# Fitting a helical minibinder to a Salmonella Big-1 domain-containing protein

The surface this binder covers is made of a short helical stretch, a neighbouring strand and the loops around them. It belongs to a Big-1 domain-containing protein from Salmonella enterica, and it mixes hydrophobic side chains with serines and charged residues. The binder, 72 residues long, lays two helices across it.

Target sequence: MTKKNDATLGAGTRTFWRAKGEVTWKKVPGMTAIGQVGNTAPTVEQTTLEDRAQRYMAGLFEGPDKELKGRYYSSASPEQAAFVRAALACMVVEMCHVWPTIPATVAVYEVALLGFKLDETQGASSVDFIVSGKQNGLVDWDQPAPDYDQDIALLLSADVSSLKGDNKATAILTATLKEDGFPLPGVPLTLTTTAGTLNQSEATTNALGQIAATLKNNAAGAVTVTATYGAVQKTLNITFTA

Starting binder: SSEEEERRLERLKDELIDEILDQMDEAQRLIQDGGGDADERSRLAQQIQSNFSRVQAIRAQIEQLRRERRHQ

Backbone model:
Amino acid sequence: MTKKNDATLGAGTRTFWRAKGEVTWKKVPGMTAIGQVGNTAPTVEQTTLEDRAQRYMAGLFEGPDKELKGRYYSSASPEQAAFVRAALACMVVEMCHVWPTIPATVAVYEVALLGFKLDETQGASSVDFIVSGKQNGLVDWDQPAPDYDQDIALLLSADVSSLKGDNKATAILTATLKEDGFPLPGVPLTLTTTAGTLNQSEATTNALGQIAATLKNNAAGAVTVTATYGAVQKTLNITFTA
Amino acid sequence: SSEEEERRLERLKDELIDEILDQMDEAQRLIQDGGGDADERSRLAQQIQSNFSRVQAIRAQIEQLRRERRHQ
């Protein structure tokens, strides 16, 4: 699944929240890291396996501190602003993370939010946020994913649709990734092709949520390029001429 | 009454949170516009931290009012 405690969000991972007691999940746009998810349970002596599972699941222990990190969109994202307000108000909330495994992996936990801060990043074009919290109780791994349409938009385009297959001319490919209408920076996208040569097959999205690559081919024919982000794919056809 | 005071404190807290959000939007704009000078960013960060401390103090006052009402 992940390295130890510094779990960068994988491609396609989604984060939701709700105030404790509410039913409706709200999206948290722009998340880039959620920290370690899970608890170590204390060992109890000599019980049945079912008794041990029930004690672990009864919340016999406190969860770890949490840091939730993302790209700050400010008031341009009302959904994100609602989460930031909850953090500034130090609400007790439930968090839900959905990983794009097959089937989806879902984690739900309660957290007392403790604060919010901005974290300056390198480059003038990016501002991150950090929300701190204290997890209450165990992580529930058995919940269904929130009933939301996935709002990831992946676009793939090129500067030309046709070019000479002379292994010299190049098409400039651009893949653009957005979440809830906003660029999703700092995540890897994968490019593959049925033929020809890409100058790179994986790159990290920039502040505009984009990666760029070049494609050339030494033969005539149709070529299909595929951009992939988690379970989301987009294809583009390019024709090479003789 | 303590209920009226609690409602007043809740409103003040919400106003401070609104102010903090505005200040964070300003900080983002300064950074994106080439960073401004370091003194401007530091002053804004201190203002945000100060307002957040005030929010925490208000939350503590609200909790105290609730506890006093329970022990009336």
């Amino acid at each position: 699944m992940t390295k130890k405690n510094d779990a960068t969000l994988g491609a396609g991972t989604r984060t939701f929240w709700r105030a404790k007691g509410e039913v409706t999940w709200k999206k948290v746009p722009g998340m880039t890291a959620i920290g370690q998810v899970g608890n170590t349970a204390p060992t109890v002596e000599q019980t049945t396996l079912e008794d041990r599972a029930q004690r672990y699941m009864a919340g016999l222990f406190e969860g770890p501190d949490k840091e939730l990190k993302g790209r700050y969109y400010s008031s341009a994202s009302p959904e994100q602003a609602a989460f930031v307000r909850a953090a500034l108000a130090c609400m007790v909330v439930e968090m839900c993370h959905v990983w794009p495994t097959i089937p989806a992996t879902v984690a739900v936990y309660e957290v007392a939010l403790l604060g919010f801060k901005l974290d300056e990043t390198q480059g003038a074009s990016s501002v991150d946020f950090i929300v701190s919290g204290k997890q209450n109780g165990l992580v529930d791994w058995d919940q269904p994913a929130p009933d939301y349409d996935q709002d990831i938009a992946l676009l793939l385009s090129a500067d030309v649709s046709s070019l000479k297959g002379d292994n010299k001319a190049t098409a400039i490919l651009t893949a653009t990734l957005k979440e809830d209408g906003f660029p999703l920076p700092g995540v890897p996208l994968t490019l593959t092709t049925t033929a020809g040569t890409l100058n790179q097959s994986e790159a990290t999205t920039n502040a505009l949520g984009q990666i760029a690559a070049t494609l050339k081919n030494n033969a005539a024919g149709a070529v299909t390029v595929t951009a992939t982000y988690g379970a989301v794919q987009k294809t583009l056809n390019i024709t090479f001429t003789a | 009454s303590s209920e009226e005071e609690e409602r007043r404190l809740e409103r003040l807290k919400d106003e401070l949170i609104d102010e903090i959000l505005d200040q964070m939007d300003e900080a983002q704009r300064l950074i994106q516009d080439g960073g401004g000078d370091a003194d401007e960013r530091s002053r804004l960060a201190q203002q945000i931290q100060s307002n957040f401390s005030r929010v925490q103090a208000i939350r503590a006052q609200i909790e105290q009012l609730r506890r006093e009402r329970r022990h009336q």

All structures and outcomes here come from computational prediction, with nothing measured at the bench. Each variant makes one substitution in the binder and is compared with the reference, the best design so far, which at first is the starting sequence.

## The middle of the interface

The first variant is Q28D, on helix 1. The original glutamine hydrogen-bonds to the target's S74 and the backbone of Y72, and lies against Y72 and V127. Computed binding goes down sharply, and the model cannot place the binder reliably. Aspartate is shorter, charged and unable to donate a side-chain hydrogen bond, so it probably cannot reproduce the amide's interactions.

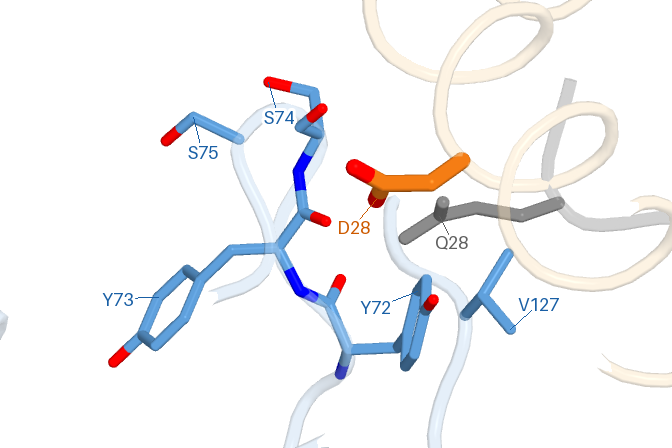
Q28D near the target's Y72, S74 and V127, with the old side chain in gray, the new one in orange and target residues in blue. Only one of the repeated predictions is pictured each time, with dashes for its possible hydrogen bonds; some don't hold up in repeat predictions, and the text doesn't count them.

On helix 2, F52W replaces a phenylalanine that rests on the target's L88, C90 and G115. The substitution is predicted to be strongly deleterious, leaving no dependable docked structure. A glycine can make room for a ring close to the target's backbone, but tryptophan's double ring may be more than this space holds.

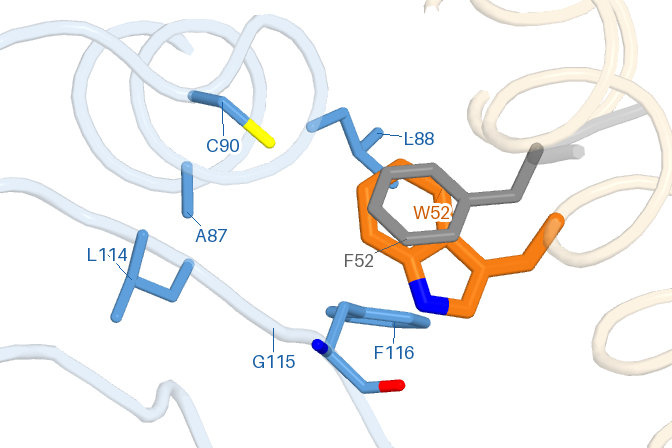
F52W among the target's L88, C90, L114, G115 and F116.

V55L sits about one turn along, where valine only grazes the target's L88. Predicted binding is greatly reduced, and the binder's placement becomes uncertain. The valine's slight contact does little to explain this, though the longer leucine might crowd L88 or disturb the fit between the binder's helices.

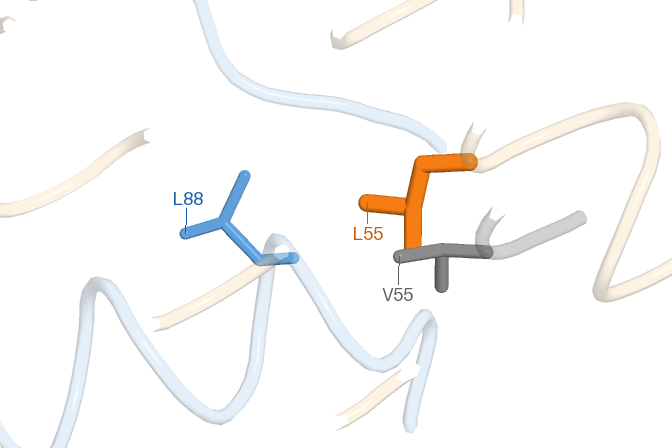
V55L next to the target's L88.

## Helix 1 along the strand and loops

I31K puts a charge where isoleucine touches the target's E120 and V127. Predicted binding is essentially unchanged, and the starting design remains the reference. The lysine hydrogen-bonds to the backbones of Q122 and S126 while lying against S126 and V127. These polar contacts may make up for the loss of the branched hydrophobic side chain.

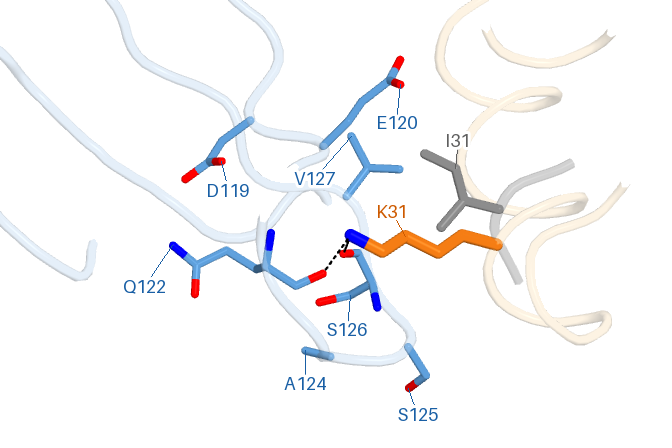
I31K beside the target's E120, Q122, S126 and V127.

M24L changes a methionine that reaches the target's Y72, F116 and L118. Computed binding goes up, and this variant becomes the reference. Leucine keeps Y72 and F116 but lets go of L118, and the binder shifts. Its I31 now meets the target's S126, F52 meets F116, and Q56 hydrogen-bonds to the backbone of L114, while D25 loses a hydrogen bond to S75. The more compact leucine seems to let both helices settle into a better position.

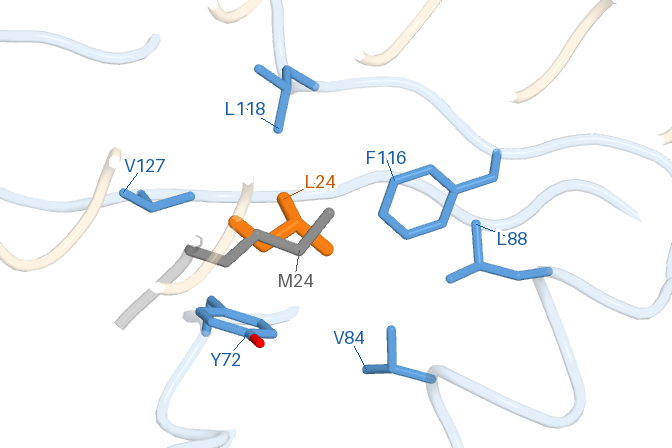
M24L with the target's Y72, F116 and L118.

With L24 in place, I31K is tried again, and the isoleucine it replaces now lies along the target's S125, S126 and V127. This time predicted binding is reduced. Lysine keeps V127 and hydrogen-bonds to the backbone of D119, but the binder moves, breaking the contacts of its F52 with F116 and its Q56 with L114. Both arrived with M24L, so the lysine appears to undo part of that fit.

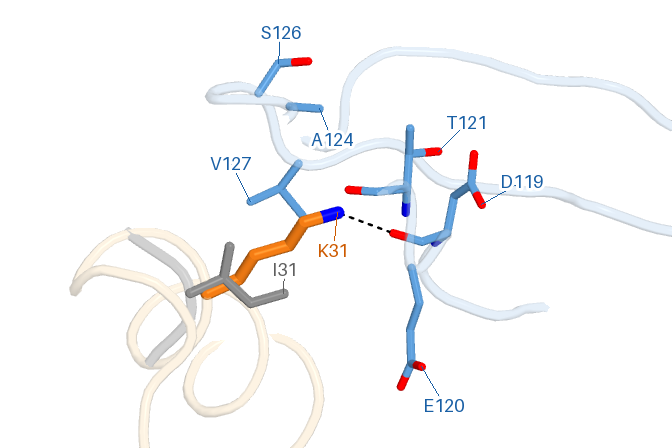
I31K near the target's D119, S126 and V127, with the earlier binder superimposed on the new pose.

L24V shortens the leucine that sits against the target's Y72 and F116. The change is predicted to be deleterious. Valine touches both rings and L118 too, but the binder shifts so that its I31 leaves S125 and S126 and its F52 leaves F116. Methionine also touched L118, so that contact is no sign of a better fit. Leucine's particular shape probably spaces the helix best, and valine is also less suited to helices.

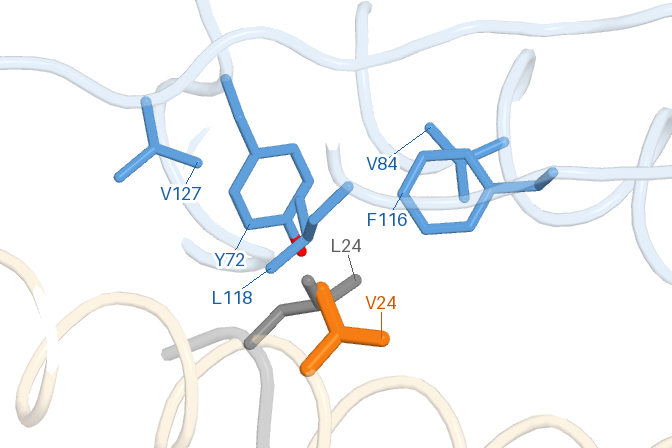
L24V with the target's Y72, F116 and L118.

## Helix 2 at the edge of the strand

Q56M removes the amide that hydrogen-bonds to the backbone of the target's L114. It is predicted to be neutral, and the reference keeps Q56. The methionine rests against the target's M57 instead, and the binder's D25 regains its bond to S75. The hydrogen bond to L114 thus looks replaceable, at least when other contacts compensate.

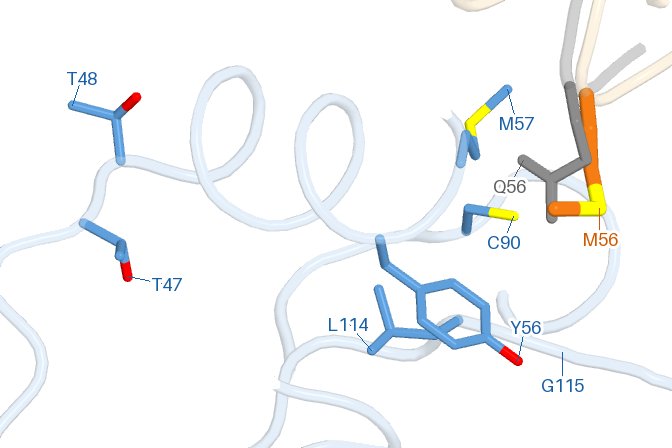
Q56M near the target's M57, C90 and L114.

Q56E swaps the same L114-bonded glutamine for an acid of nearly identical shape. Computed binding drops steeply. Glutamate only brushes the target's C90 and L114, and the binder shifts, separating its L21 from R85 and its F52 from F116. Since methionine does without the hydrogen bond, the likelier problem is a negative charge with no partner in mostly nonpolar surroundings.

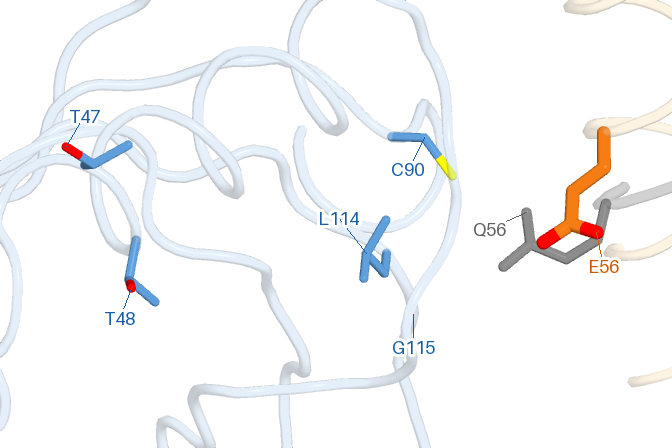
Q56E near the target's C90, L114 and G115.

## Helix 1 against the target's helix

L21A trims a leucine that covers the target's V84, R85 and L88. Predicted binding is much reduced, with no well-defined complex emerging. A lone methyl group probably leaves a gap where leucine shielded a hydrophobic patch from water.

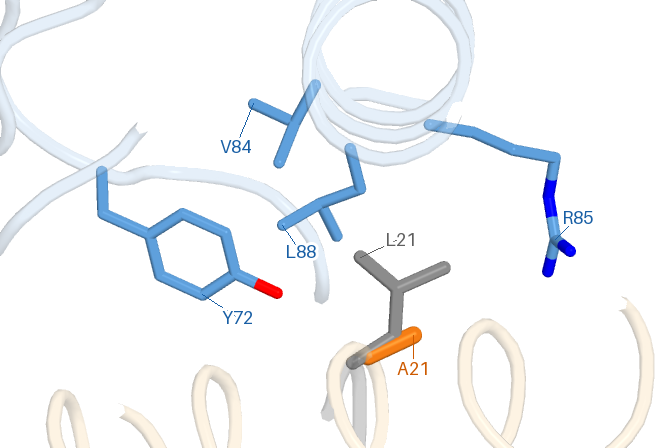
L21A near the target's V84, R85 and L88, with the variant superimposed on the earlier design's pose.

Next door, I20W enlarges an isoleucine whose partner is the target's L88. The model predicts a large loss of binding and does not settle on a position for the binder. Tryptophan is hydrophobic too, so its bulk is the likely obstacle, perhaps holding the helix away from L88.

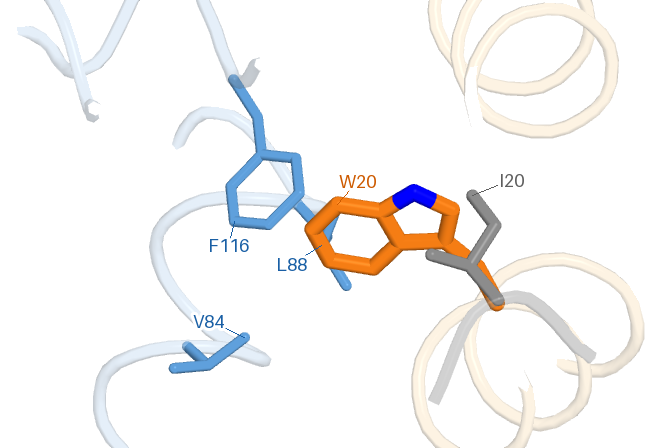
I20W near the target's V84, L88 and F116, with the variant overlaid on the earlier design's pose.

I17Y alters the isoleucine that fits against the target's R85, L88 and A89. Computed binding falls a long way, and again the docking is unreliable. A long, rigid ring ending in a hydroxyl may be unable to sit where two helices approach this closely.

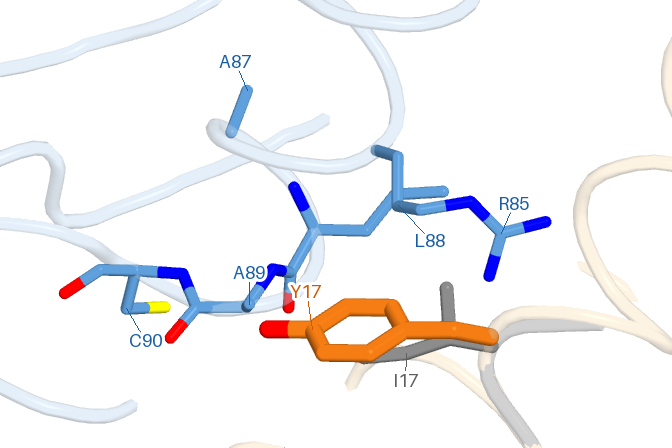
I17Y near the target's R85, L88 and A89, with the variant placed on the earlier design's pose.

## Helix 2 and the rim of the interface

Q56D returns to the glutamine bonded to the backbone of the target's L114, this time with a shorter acid. It is predicted to be highly deleterious, and no trustworthy arrangement of the complex is found. Both acids fare badly where glutamine and methionine are tolerated, which strengthens the inference that this spot disfavors negative charge.

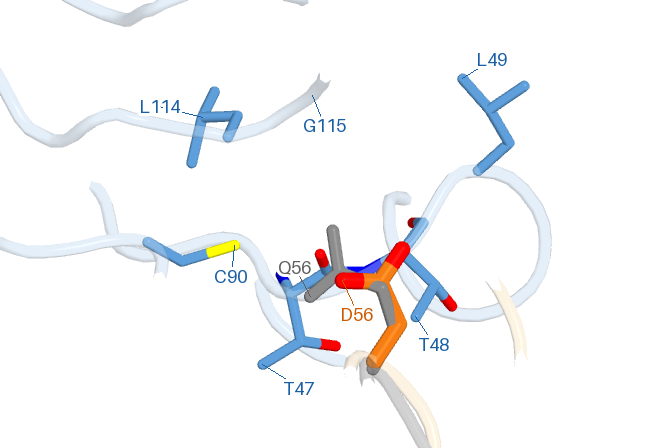
Q56D near the target's C90, L114 and G115, with the variant superimposed on the earlier design's pose.

R59Y replaces an arginine that, in the starting design, hydrogen-bonds to the backbone of the target's A89 and leans on C90. Predicted binding is improved, and the reference now carries M24L+R59Y. Tyrosine keeps the C90 contact without the hydrogen bond. Elsewhere, the binder's D25 bonds to S75, Q28 bonds to the backbone of Y73 and A45 meets E120, while L21 loses touch with R85. A flat ring may cover C90 better than a flexible, charged chain does, though the distant adjustments could also contribute.

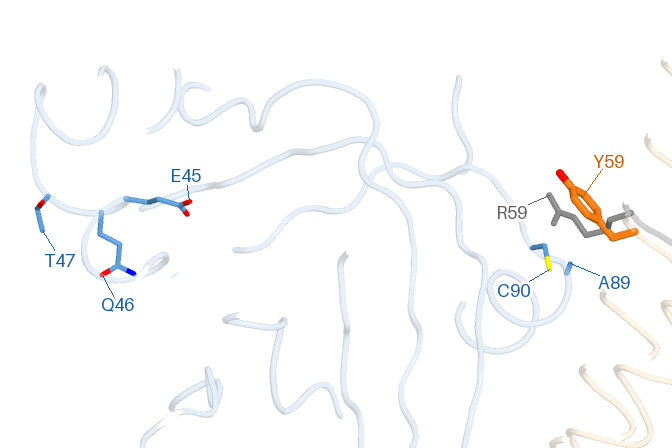
R59Y beside the target's A89 and C90.

I31K is now tested on this new reference, where isoleucine still lies along the target's S125, S126 and V127. Computed binding goes down. Lysine holds on to S126 alone, and the binder's Q28 and A45 lose their new contacts with Y73 and E120. The same substitution is neutral in the starting design, which suggests that isoleucine matters more once L24 has seated it along this loop.

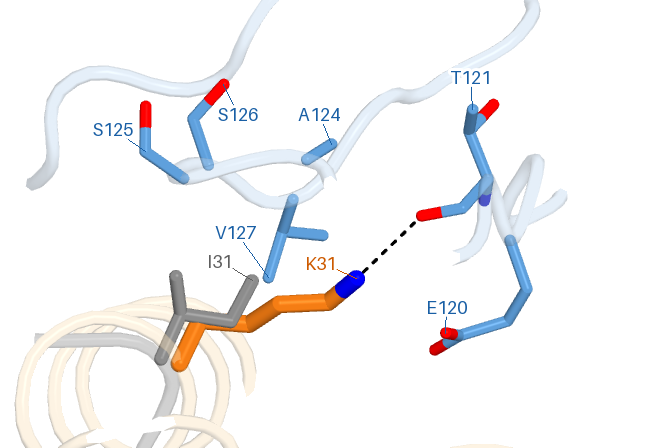
I31K near the target's S125, S126 and V127, with the earlier binder overlaid on the new pose.

E63V lies toward the end of helix 2, where glutamate has no lasting contact with the target. Predicted binding stays about level, so E63 is retained. Valine reaches the target's E50 and Q54. The binder's Y59 also picks up M57, A60 picks up Q54 and K13 bonds to the backbone of A89, while A45 loses E120. The added contacts lie on the periphery and may be too exposed to count for much.

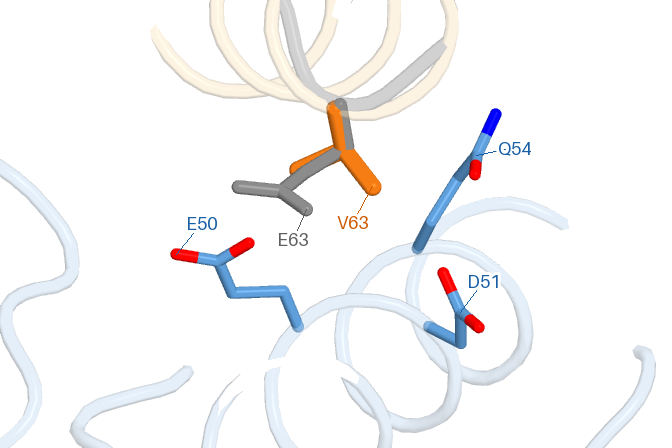
E63V near the target's E50, D51 and Q54, with the earlier binder superimposed on the new pose.

F52N puts a small polar residue in place of the ring, which by now touches the target's L88, C90, L114, G115 and F116. Computed binding goes down heavily. Asparagine hydrogen-bonds to the backbone of F116 but gives up the ring's packing. The binder's Q49 loses its own bond to that backbone, and Q28 and A45 lose Y73 and E120. Together with F52W, this points to a pocket that needs a hydrophobic group of about phenylalanine's size.

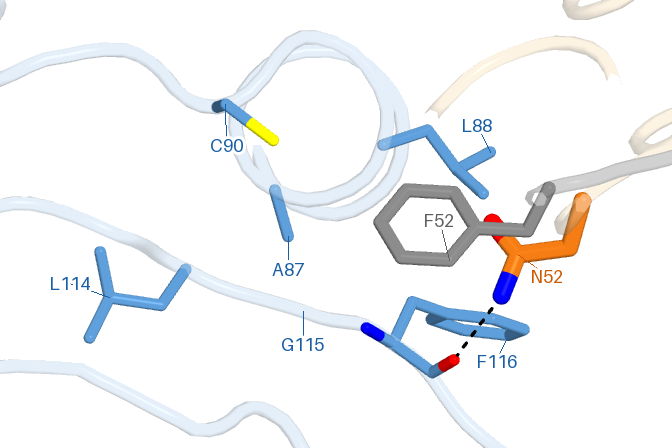
F52N among the target's L88, C90, L114, G115 and F116.

## The interface as a whole

The best design is M24L+R59Y. Its predicted binding is greatly improved over the start, and the model places it on the target with confidence.

Final binder: SSEEEERRLERLKDELIDEILDQLDEAQRLIQDGGGDADERSRLAQQIQSNFSRVQAIYAQIEQLRRERRHQ

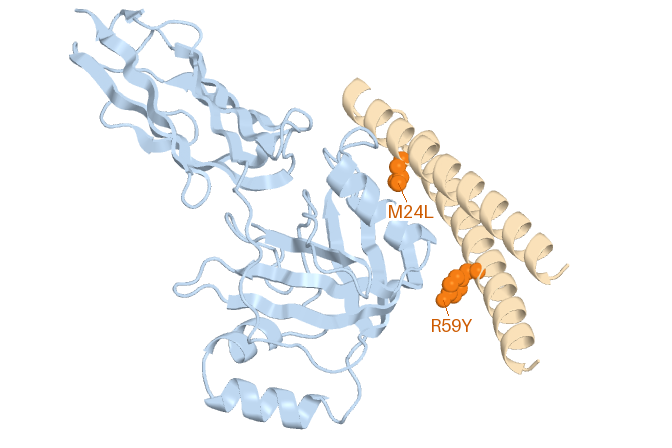
The final complex, with the target in pale blue, the binder in pale orange and the side chains that differ from the start as orange spheres.

The predictions favor a closely fitted hydrophobic core around the target's L88 and F116. On the binder, that means mid-sized aliphatic side chains at I17, I20 and L21, leucine at 24 against Y72 and F116, and phenylalanine at 52. Around this core they favor tyrosine at 59 over the target's C90, isoleucine at 31 along the S125–V127 loop, and glutamine at 28 beside Y72 and Y73. Position 56 accepts an uncharged glutamine or methionine, and 63 accepts either glutamate or valine.

The final model also has a salt bridge from the binder's D18 to R85, hydrogen bonds from D25 to Y72 and S75, and contacts from I48 and Q49 to the strand around F116. No variant tests these positions.

The changes to avoid, by these predictions, are larger side chains at 17, 20, 52 and 55, smaller ones at 21 and 52, valine at 24, aspartate at 28, either acid at 56, and lysine at 31 once L24 is present. The modelled target responds best to side chains that fit its shape, and extra contacts or hydrogen bonds alone do not ensure better predicted binding.